# Reshaping a nanobody against a MerR family regulator

The target is a MerR family transcriptional regulator from Paenibacillus, possibly just one domain of it, and the binder is a nanobody. Nothing here is measured in a lab: every structure and every outcome is a computer prediction.

Target sequence: MLTYKIDEVAKQCGLTKRTIRYYEEIGLLPSPQRSEGNMRLYTQEDVDLLKKIVSAKEVLGFSLQELQRYISAAEILKGQREEYRERTDNLLPAERREMLEDMEAALNEQLELMEGKINSIRMLQTELEELRVRVRERKILLDKELGSAPS

Starting nanobody: EVQLLESGGGLVQPGGSLRLSCAASGRTFRLGAMGWFRQAPGKGREFVATISSSSYYIYYGDSVKGRFTISRDNSKNTAYLQMNSLRAEDTAVYYCAAGKNFQLQAPPPENYDYWGQGTQVTVSS

This is the structural model for those sequences.
């Protein structure tokens, strides 16, 4: 199994070592395995998770509570997908449908978080568009005054 | 509806080992977390371990770290607690717990939706 030391993880994720240890402390990142010399060893799964956290925080502006909801829903979905893949050949169609409904619920939780962020951006965008309309209207009025002014 | 059934408890000498199992039945697909709590006589319920649905997140109580290992077999809807290096203070009724949601740290008992009836573990010579 390929593992990484904390310096490599920090470089790949664009994080400081302190931030990675902080995420471990608050439970966003699980405790890594340790080498015989007590060095933290991270997996590719750990790196992928950290990249998701960076994207959610820096790009989408997630709070800590929003990150916990997002990661929790993703974790639930991951387990459900694994169970579905493992059991599907041994399940009746009604049972498979029930599992897919549960998976849809987990996806809907993640999508609701995304939609909330999108709506916040849309609201700000609308405010700027409305202001731009007012600015343009004032420019048109001044253009009329300038065009009609005695020389 | 989800039902949890613990097994594997019993009497063991200090330094010995036991493996507890918790089999979930009913609608188990929604379980985001499975875990173990314990309660000694006259004491409150103590967090032992929890494991996420994918097994990626695992948390232990401080008193059991390094001695106990939680695992999960989703094909059997079963969680396991391997208890090594048992001590007299590990004597308790061990309860399996499961929840629809997963907390990223050791959640309190009220965050679990389903509970087993408990299995007795006694560490005595």
């Amino acid at each position: 199994m390929l593992t990484y030391k904390i310096d490599e993880v920090a470089k790949q994720c664009g994080l400081t070592k302190r931030t990675i240890r902080y995420y471990e402390e608050i439970g966003l990142l699980p405790s890594p395995q340790r080498s015989e010399g007590n060095m933290r060893l991270y997996t590719q799964e750990d790196v992928d998770l950290l990249k998701k956290i960076v994207s959610a925080k820096e790009v989408l502006g997630f709070s800590l509570q929003e990150l916990q909801r997002y990661i929790s829903a993703a974790e639930i979905l991951k387990g459900q997908r694994e169970e579905y893949r493992e059991r599907t050949d041994n399940l009746l169609p009604a049972e498979r449908r029930e599992m897919l409904e549960d998976m849809e619920a987990a996806l809907n939780e993640q999508l609701e978080l995304m939609e909330g962020k999108i709506n916040s951006i849309r609201m700000l965008q609308t405010e700027l568009e409305e202001l731009r309309v007012r600015v343009r209207e004032r420019k048109i009025l001044l253009d009329k005054e300038l065009g009609s002014a005695p020389s | 509806e989800v039902q949890l059934l613990e097994s594997g408890g019993g009497l063991v000498q200090p330094g010995g080992s036991l493996r507890l199992s918790c089999a979930a039945s009913g609608r188990t697909f929604r379980l985001g977390a499975m875990g173990w709590f314990r309660q000694a006589p006259g004491k409150g319920r103590e967090f032992v371990a929890t494991i996420s649905s994918s097994s990626y997140y695992i948390y232990y109580g401080d008193s059991v770290k390094g001695r106990f290992t939680i695992s999960r077999d989703n094909s059997k809807n079963t969680a396991y607690l391997q208890m090594n290096s048992l001590r007299a203070e590990d004597t308790a009724v061990y309860y399996c717990a499961a929840g629809k949601n997963f907390q990223l740290q050791a959640p309190p008992p009220e965050n679990y939706d389903y509970w087993g009836q408990g299995t007795q573990v006694t560490v005595s010579s």

Residues are numbered sequentially along each chain, not by an antibody scheme. In the starting design, CDR1 residues R27 and R30 form salt bridges with an acidic target helix at E98 and D102, while F29 rests on target M99. In CDR2, three serines hydrogen-bond to target E75, and Y56, Y57 and Y59 lie along the target loop from G27 to P30. CDR3 reaches target I26, L28, Q68, I71 and S72. Each variant substitutes nanobody residues in the current lead, which at first is this design.

1. S53->L + S54->Y changes two CDR2 serines. S53 hydrogen-bonds to the backbone of target E75, while S54 bonds to E75 through both side chain and backbone and touches target K78. True or false: this variant and the current lead are expected to bind about equally? Prediction: false, the variant binds far worse. It has no reliable pose, so its contacts are unknown. Lost hydrogen bonds or added bulk could be responsible.

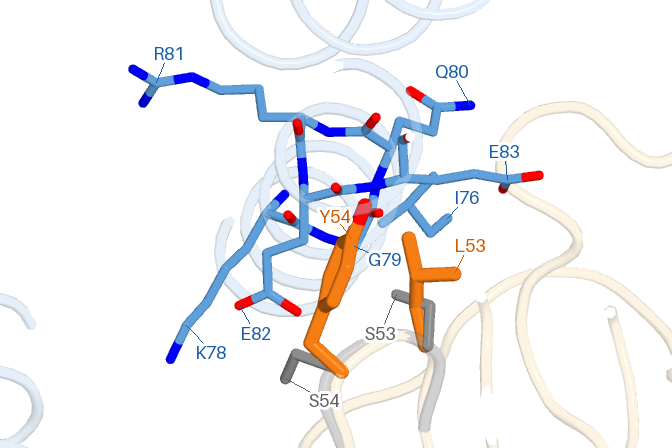
S53->L + S54->Y overlaid on the lead's pose near target K78, G79 and E83, with old side chains gray, new ones orange and target residues blue. Here and below, any dashes link polar atoms that lie close in one sampled model; the text follows the consensus of the predictions, so the two can differ.

2. S53->M + Y57->I replaces the same S53 along with a tyrosine that lies against target L28, L29, P30, I71 and E75 and hydrogen-bonds to the L28 backbone. Better, worse or a tie? Prediction: worse, by a wide margin. No convincing complex emerges. Isoleucine may be too short to cover the ring's largely nonpolar patch, though the methionine could also contribute.

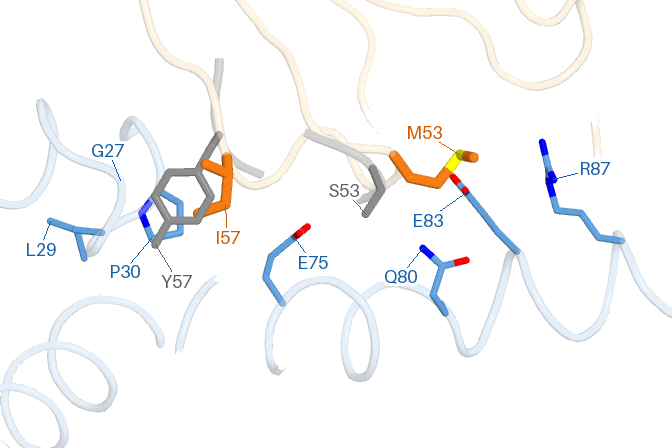
S53->M + Y57->I with target P30, E75, Q80 and E83.

3. F29->K + Y57->V swaps that tyrosine and the CDR1 phenylalanine resting on target M99. What happens to binding strength? Prediction: it drops sharply, and the nanobody's placement becomes uncertain. Both variants with a small branched residue at 57 fare badly, which suggests that the ring matters. This pair cannot tell us what K29 does by itself.

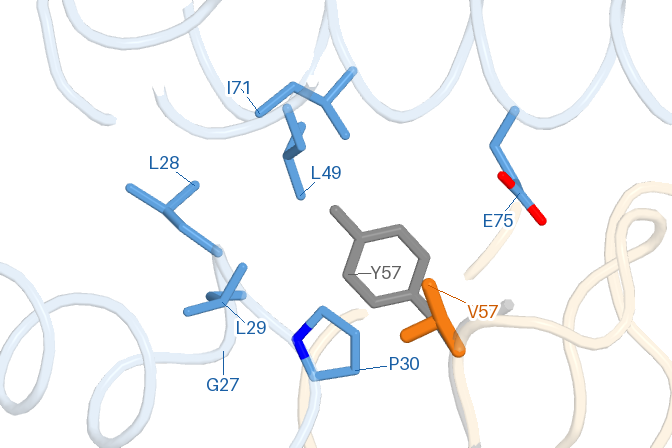
Y57->V overlaid on the lead's pose beside target L28, P30, L49 and I71.

4. R27->N + L104->Y alters CDR1 and CDR3. R27 makes salt bridges to target E98 and D102, and L104 nestles against target L28, Q68 and I71. Do we lose affinity? Prediction: yes, a great deal, with no dependable pose. Asparagine cannot form salt bridges, and tyrosine may crowd the leucine's site. Either could explain the result.

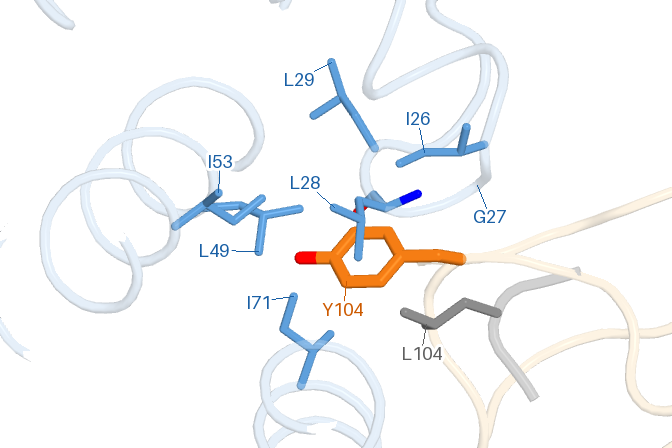
L104->Y overlaid on the lead's pose near target I26, L28 and I71.

5. S54->R + Y56->I replaces a serine bonded to target E75 and a tyrosine that contacts target P30, E45, D46 and L49, with a hydrogen bond to D46. True or false: predicted binding stays about level? Prediction: false, it is much weaker, and the docking is unresolved. Arginine might seem suited to an acidic surface, but it probably cannot copy serine's short-range bond, and isoleucine offers D46 no polar group.

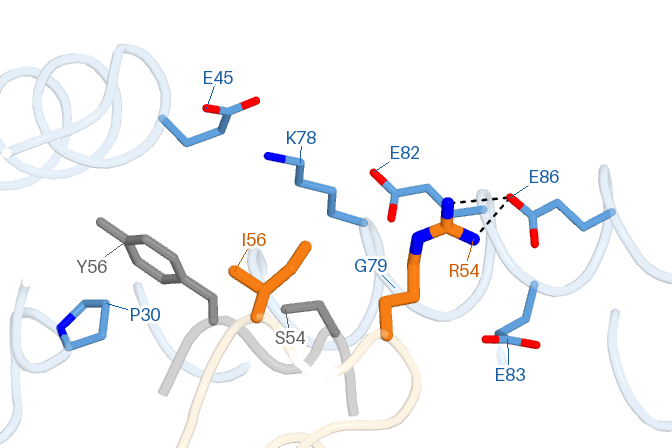
S54->R + Y56->I with target P30, E45, K78 and E82.

6. S52->Y + S54->E changes both serines whose side chains hydrogen-bond to target E75. Is this better, worse or a tie? Prediction: worse, though less severely than the preceding variants. There is again no trustworthy pose. Tyrosine may not fit, and glutamate would bring negative charge close to E75.

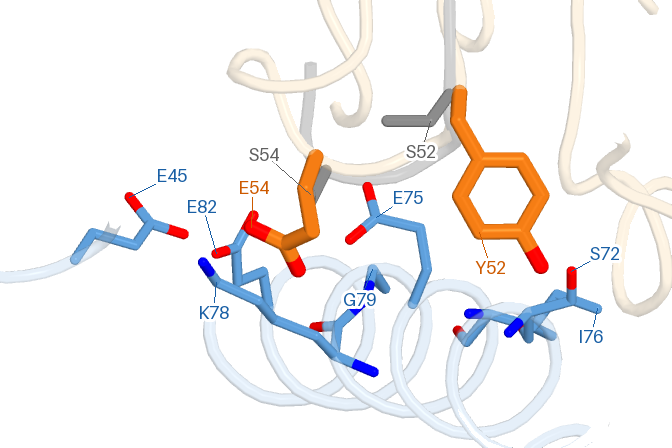
S52->Y + S54->E overlaid on the lead's pose near target E75, K78 and E82.

7. K100->S shortens a CDR3 lysine that only grazes target I76. How does binding strength respond? Prediction: it is essentially unaffected. S100 makes no lasting target contact. Elsewhere, S53 loses its bond to the target E75 backbone and Y57 its contact with target I71, apparently at little cost. The lysine seems peripheral, and the starting design remains the current lead.

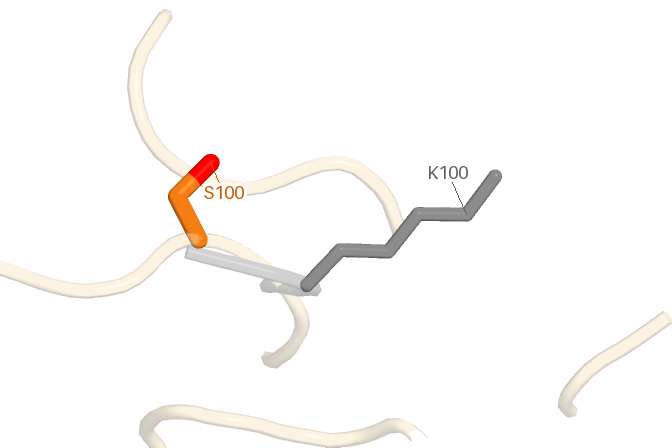
K100->S with the old binder overlaid on the new pose and no target residue near enough to draw.

8. G32->N + Y57->F gives a side chain to a CDR1 glycine that brushes target I76, and removes the hydroxyl from the tyrosine bonded to the target L28 backbone. Does affinity fall? Prediction: no, it rises. N32 now sits against I76, and F57 contacts target P30, L49, I71 and E75. The L28 bond is gone, as is the S53 bond to E75. The ring seems to matter more than its hydroxyl, and N32 may fill a gap, but the credit cannot be divided. Both substitutions enter the current lead.

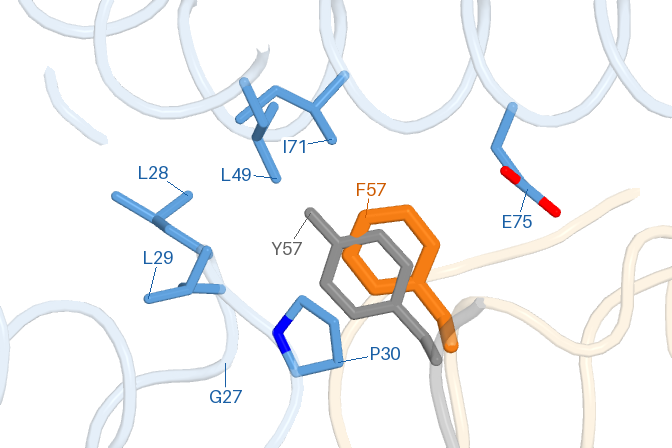
Y57->F among target L28, P30, L49, I71 and E75.

9. Y56->W + Q103->E enlarges the ring bonded to target D46 and charges a CDR3 glutamine that has only slight contact with target S72. True or false: the variant should bind about as well as the current lead? Prediction: false, it binds far worse and has no reliable pose. Tryptophan may be unable to reproduce the D46 bond, and another acid may suit this acidic target poorly.

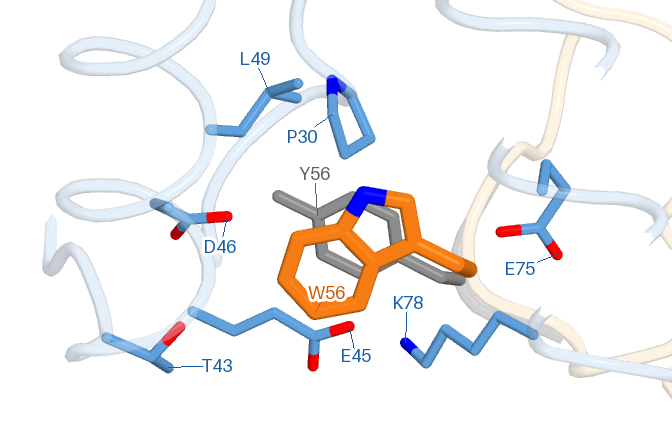
Y56->W overlaid on the lead's pose near target P30, E45, D46 and L49.

10. S55->G + N101->D changes two marginal contacts, S55 with target E75 and N101 with target I76. Better, worse or tied? Prediction: much worse, with no clear docking. The old contacts are too slight to explain this. A looser CDR2 or charge repulsion near E75 is possible.

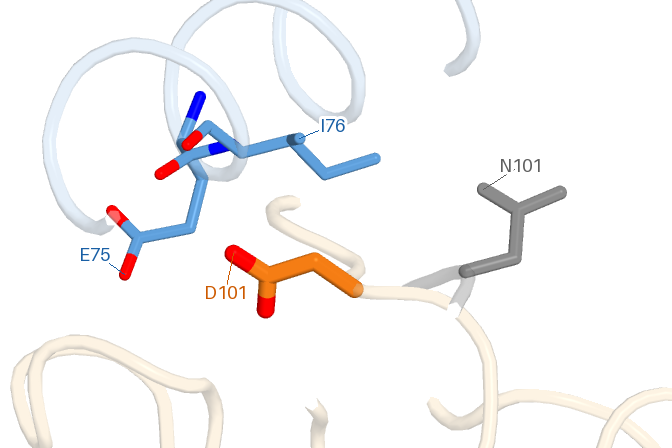
N101->D overlaid on the lead's pose beside target E75 and I76.

11. Y59->H replaces a CDR2 tyrosine that leans on target G27 and hydrogen-bonds to its backbone. What is the effect on binding strength? Prediction: a large decrease, without a credible pose. Because this substitution comes alone, the loss belongs to position 59. Histidine is probably too short to reach the backbone as tyrosine does.

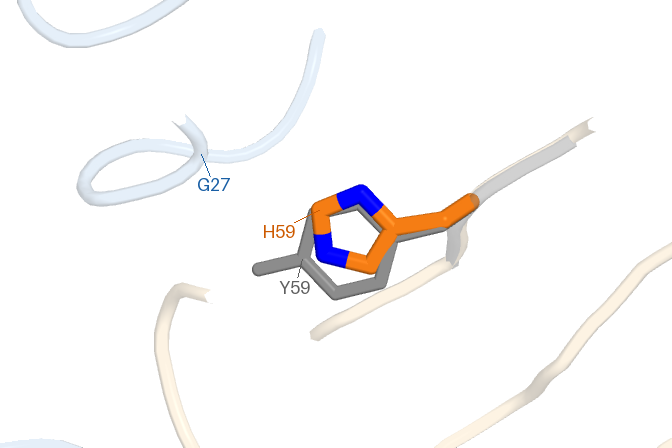
Y59->H overlaid on the lead's pose beside target G27.

12. F29->E + S54->D introduces two acids. In the current lead, F29 touches target E95, E98 and M99, and S54 still bonds to target E75. Do we give up affinity? Prediction: yes, heavily, and no settled pose remains. Both new carboxylates would face target glutamates, so repulsion is a likely cause.

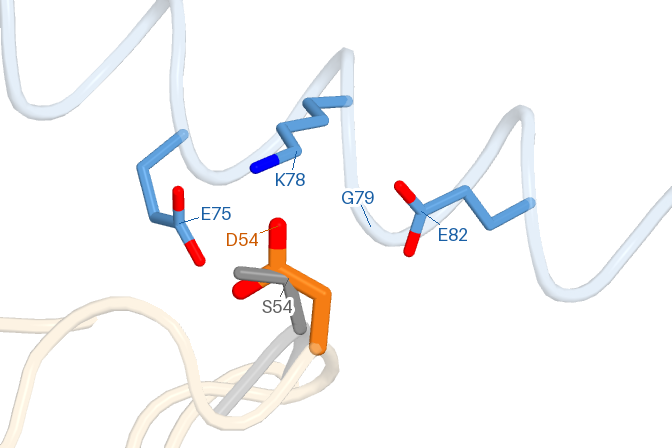
S54->D overlaid on the lead's pose near target E75, K78 and E82.

13. Y56->M + Y59->F replaces the tyrosines bonded to target D46 and the target G27 backbone. True or false: predicted binding is about unchanged? Prediction: false, it is far weaker, and the complex is uncertain. Neither new side chain can make its predecessor's hydrogen bond. That fits the other variants at these positions, though the two effects are not separated here.

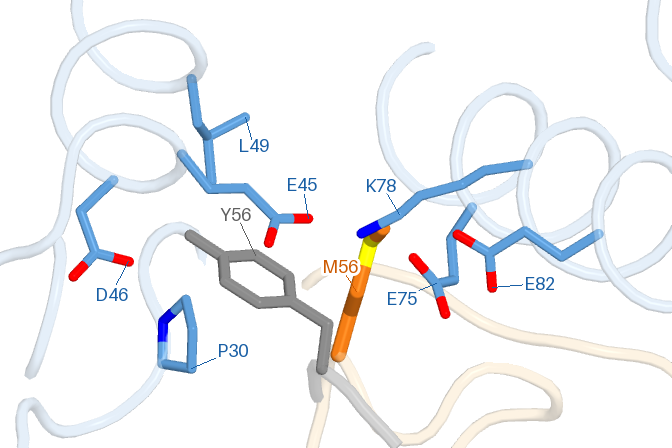
Y56->M overlaid on the lead's pose near target P30, E45, D46 and L49.

14. Q105->G removes a CDR3 side chain that contacts target I26 and G27 and hydrogen-bonds to the I26 backbone. Would you tag it better, worse or a tie? Prediction: better. G105 hardly touches G27, but contacts appear elsewhere. Nanobody I58 forms a backbone-to-backbone hydrogen bond with target S31, Y59 meets target P30, and F102 presses against target S72. Removing the glutamine may let the neighboring loops settle closer. G105 joins the current lead.

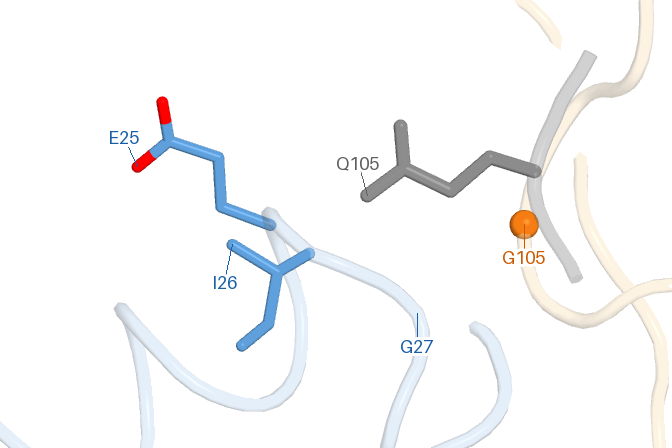
Q105->G beside target E25, I26 and G27.

15. F29->K + S53->K introduces two lysines. F29 now rests on target E98 and M99, while S53 only skims target E75 and G79. What does this do to binding strength? Prediction: it increases, and both substitutions are kept. Each lysine forms a salt bridge with target E83. K29 also bonds through its backbone to target Q80 and lies along target L91, E95 and M99, although it comes near the like-charged target R87. K53 contacts target G79 and Q80, and nanobody R30 gains a salt bridge to target E101. Complementary charge probably helps, though neither lysine is tested alone. The result also points toward V57 as the problem in variant 3, allowing for the different background.

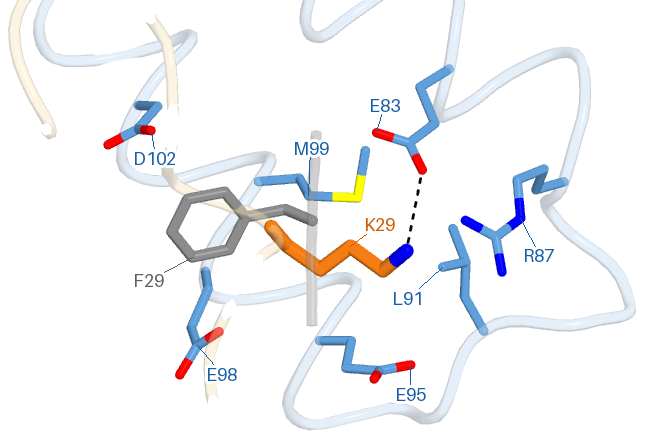
F29->K among target E83, R87, L91, E95 and M99.

The best design overall carries F29->K + G32->N + S53->K + Y57->F + Q105->G. It is predicted to bind far better than the start, with a confidently modelled interface in which N32 also hydrogen-bonds to target Q80 and D102.

Final nanobody: EVQLLESGGGLVQPGGSLRLSCAASGRTKRLNAMGWFRQAPGKGREFVATISKSSYFIYYGDSVKGRFTISRDNSKNTAYLQMNSLRAEDTAVYYCAAGKNFQLGAPPPENYDYWGQGTQVTVSS

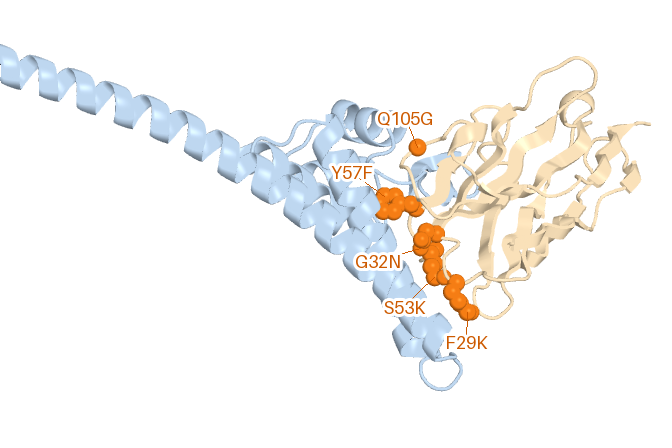
The final complex, with the target pale blue, the nanobody pale orange and side chains that differ from the start as orange spheres.

The predictions favor positive charge toward the target's acidic helices: nanobody R27 and R30 at E98, E101 and D102, and K29 and K53 at E83. They favor small hydroxyl-bearing residues at 52 and 54 to hold target E75, and a modest polar side chain at 32 beside target I76. Along the target loop, they favor tyrosines at 56 and 59 for bonds to D46 and the G27 backbone, and an aromatic ring at 57, where phenylalanine suffices. In CDR3, the preferred design keeps F102 against target S72 and L104 against target L28 and I71, with glycine at 105.

They disfavor added acids at this interface, larger residues at 52 or 54, small branched residues at 57, and replacing tyrosine 56 or 59. Most of those warnings come from paired substitutions, and only the predicted loss from Y59->H is pinned to a single change.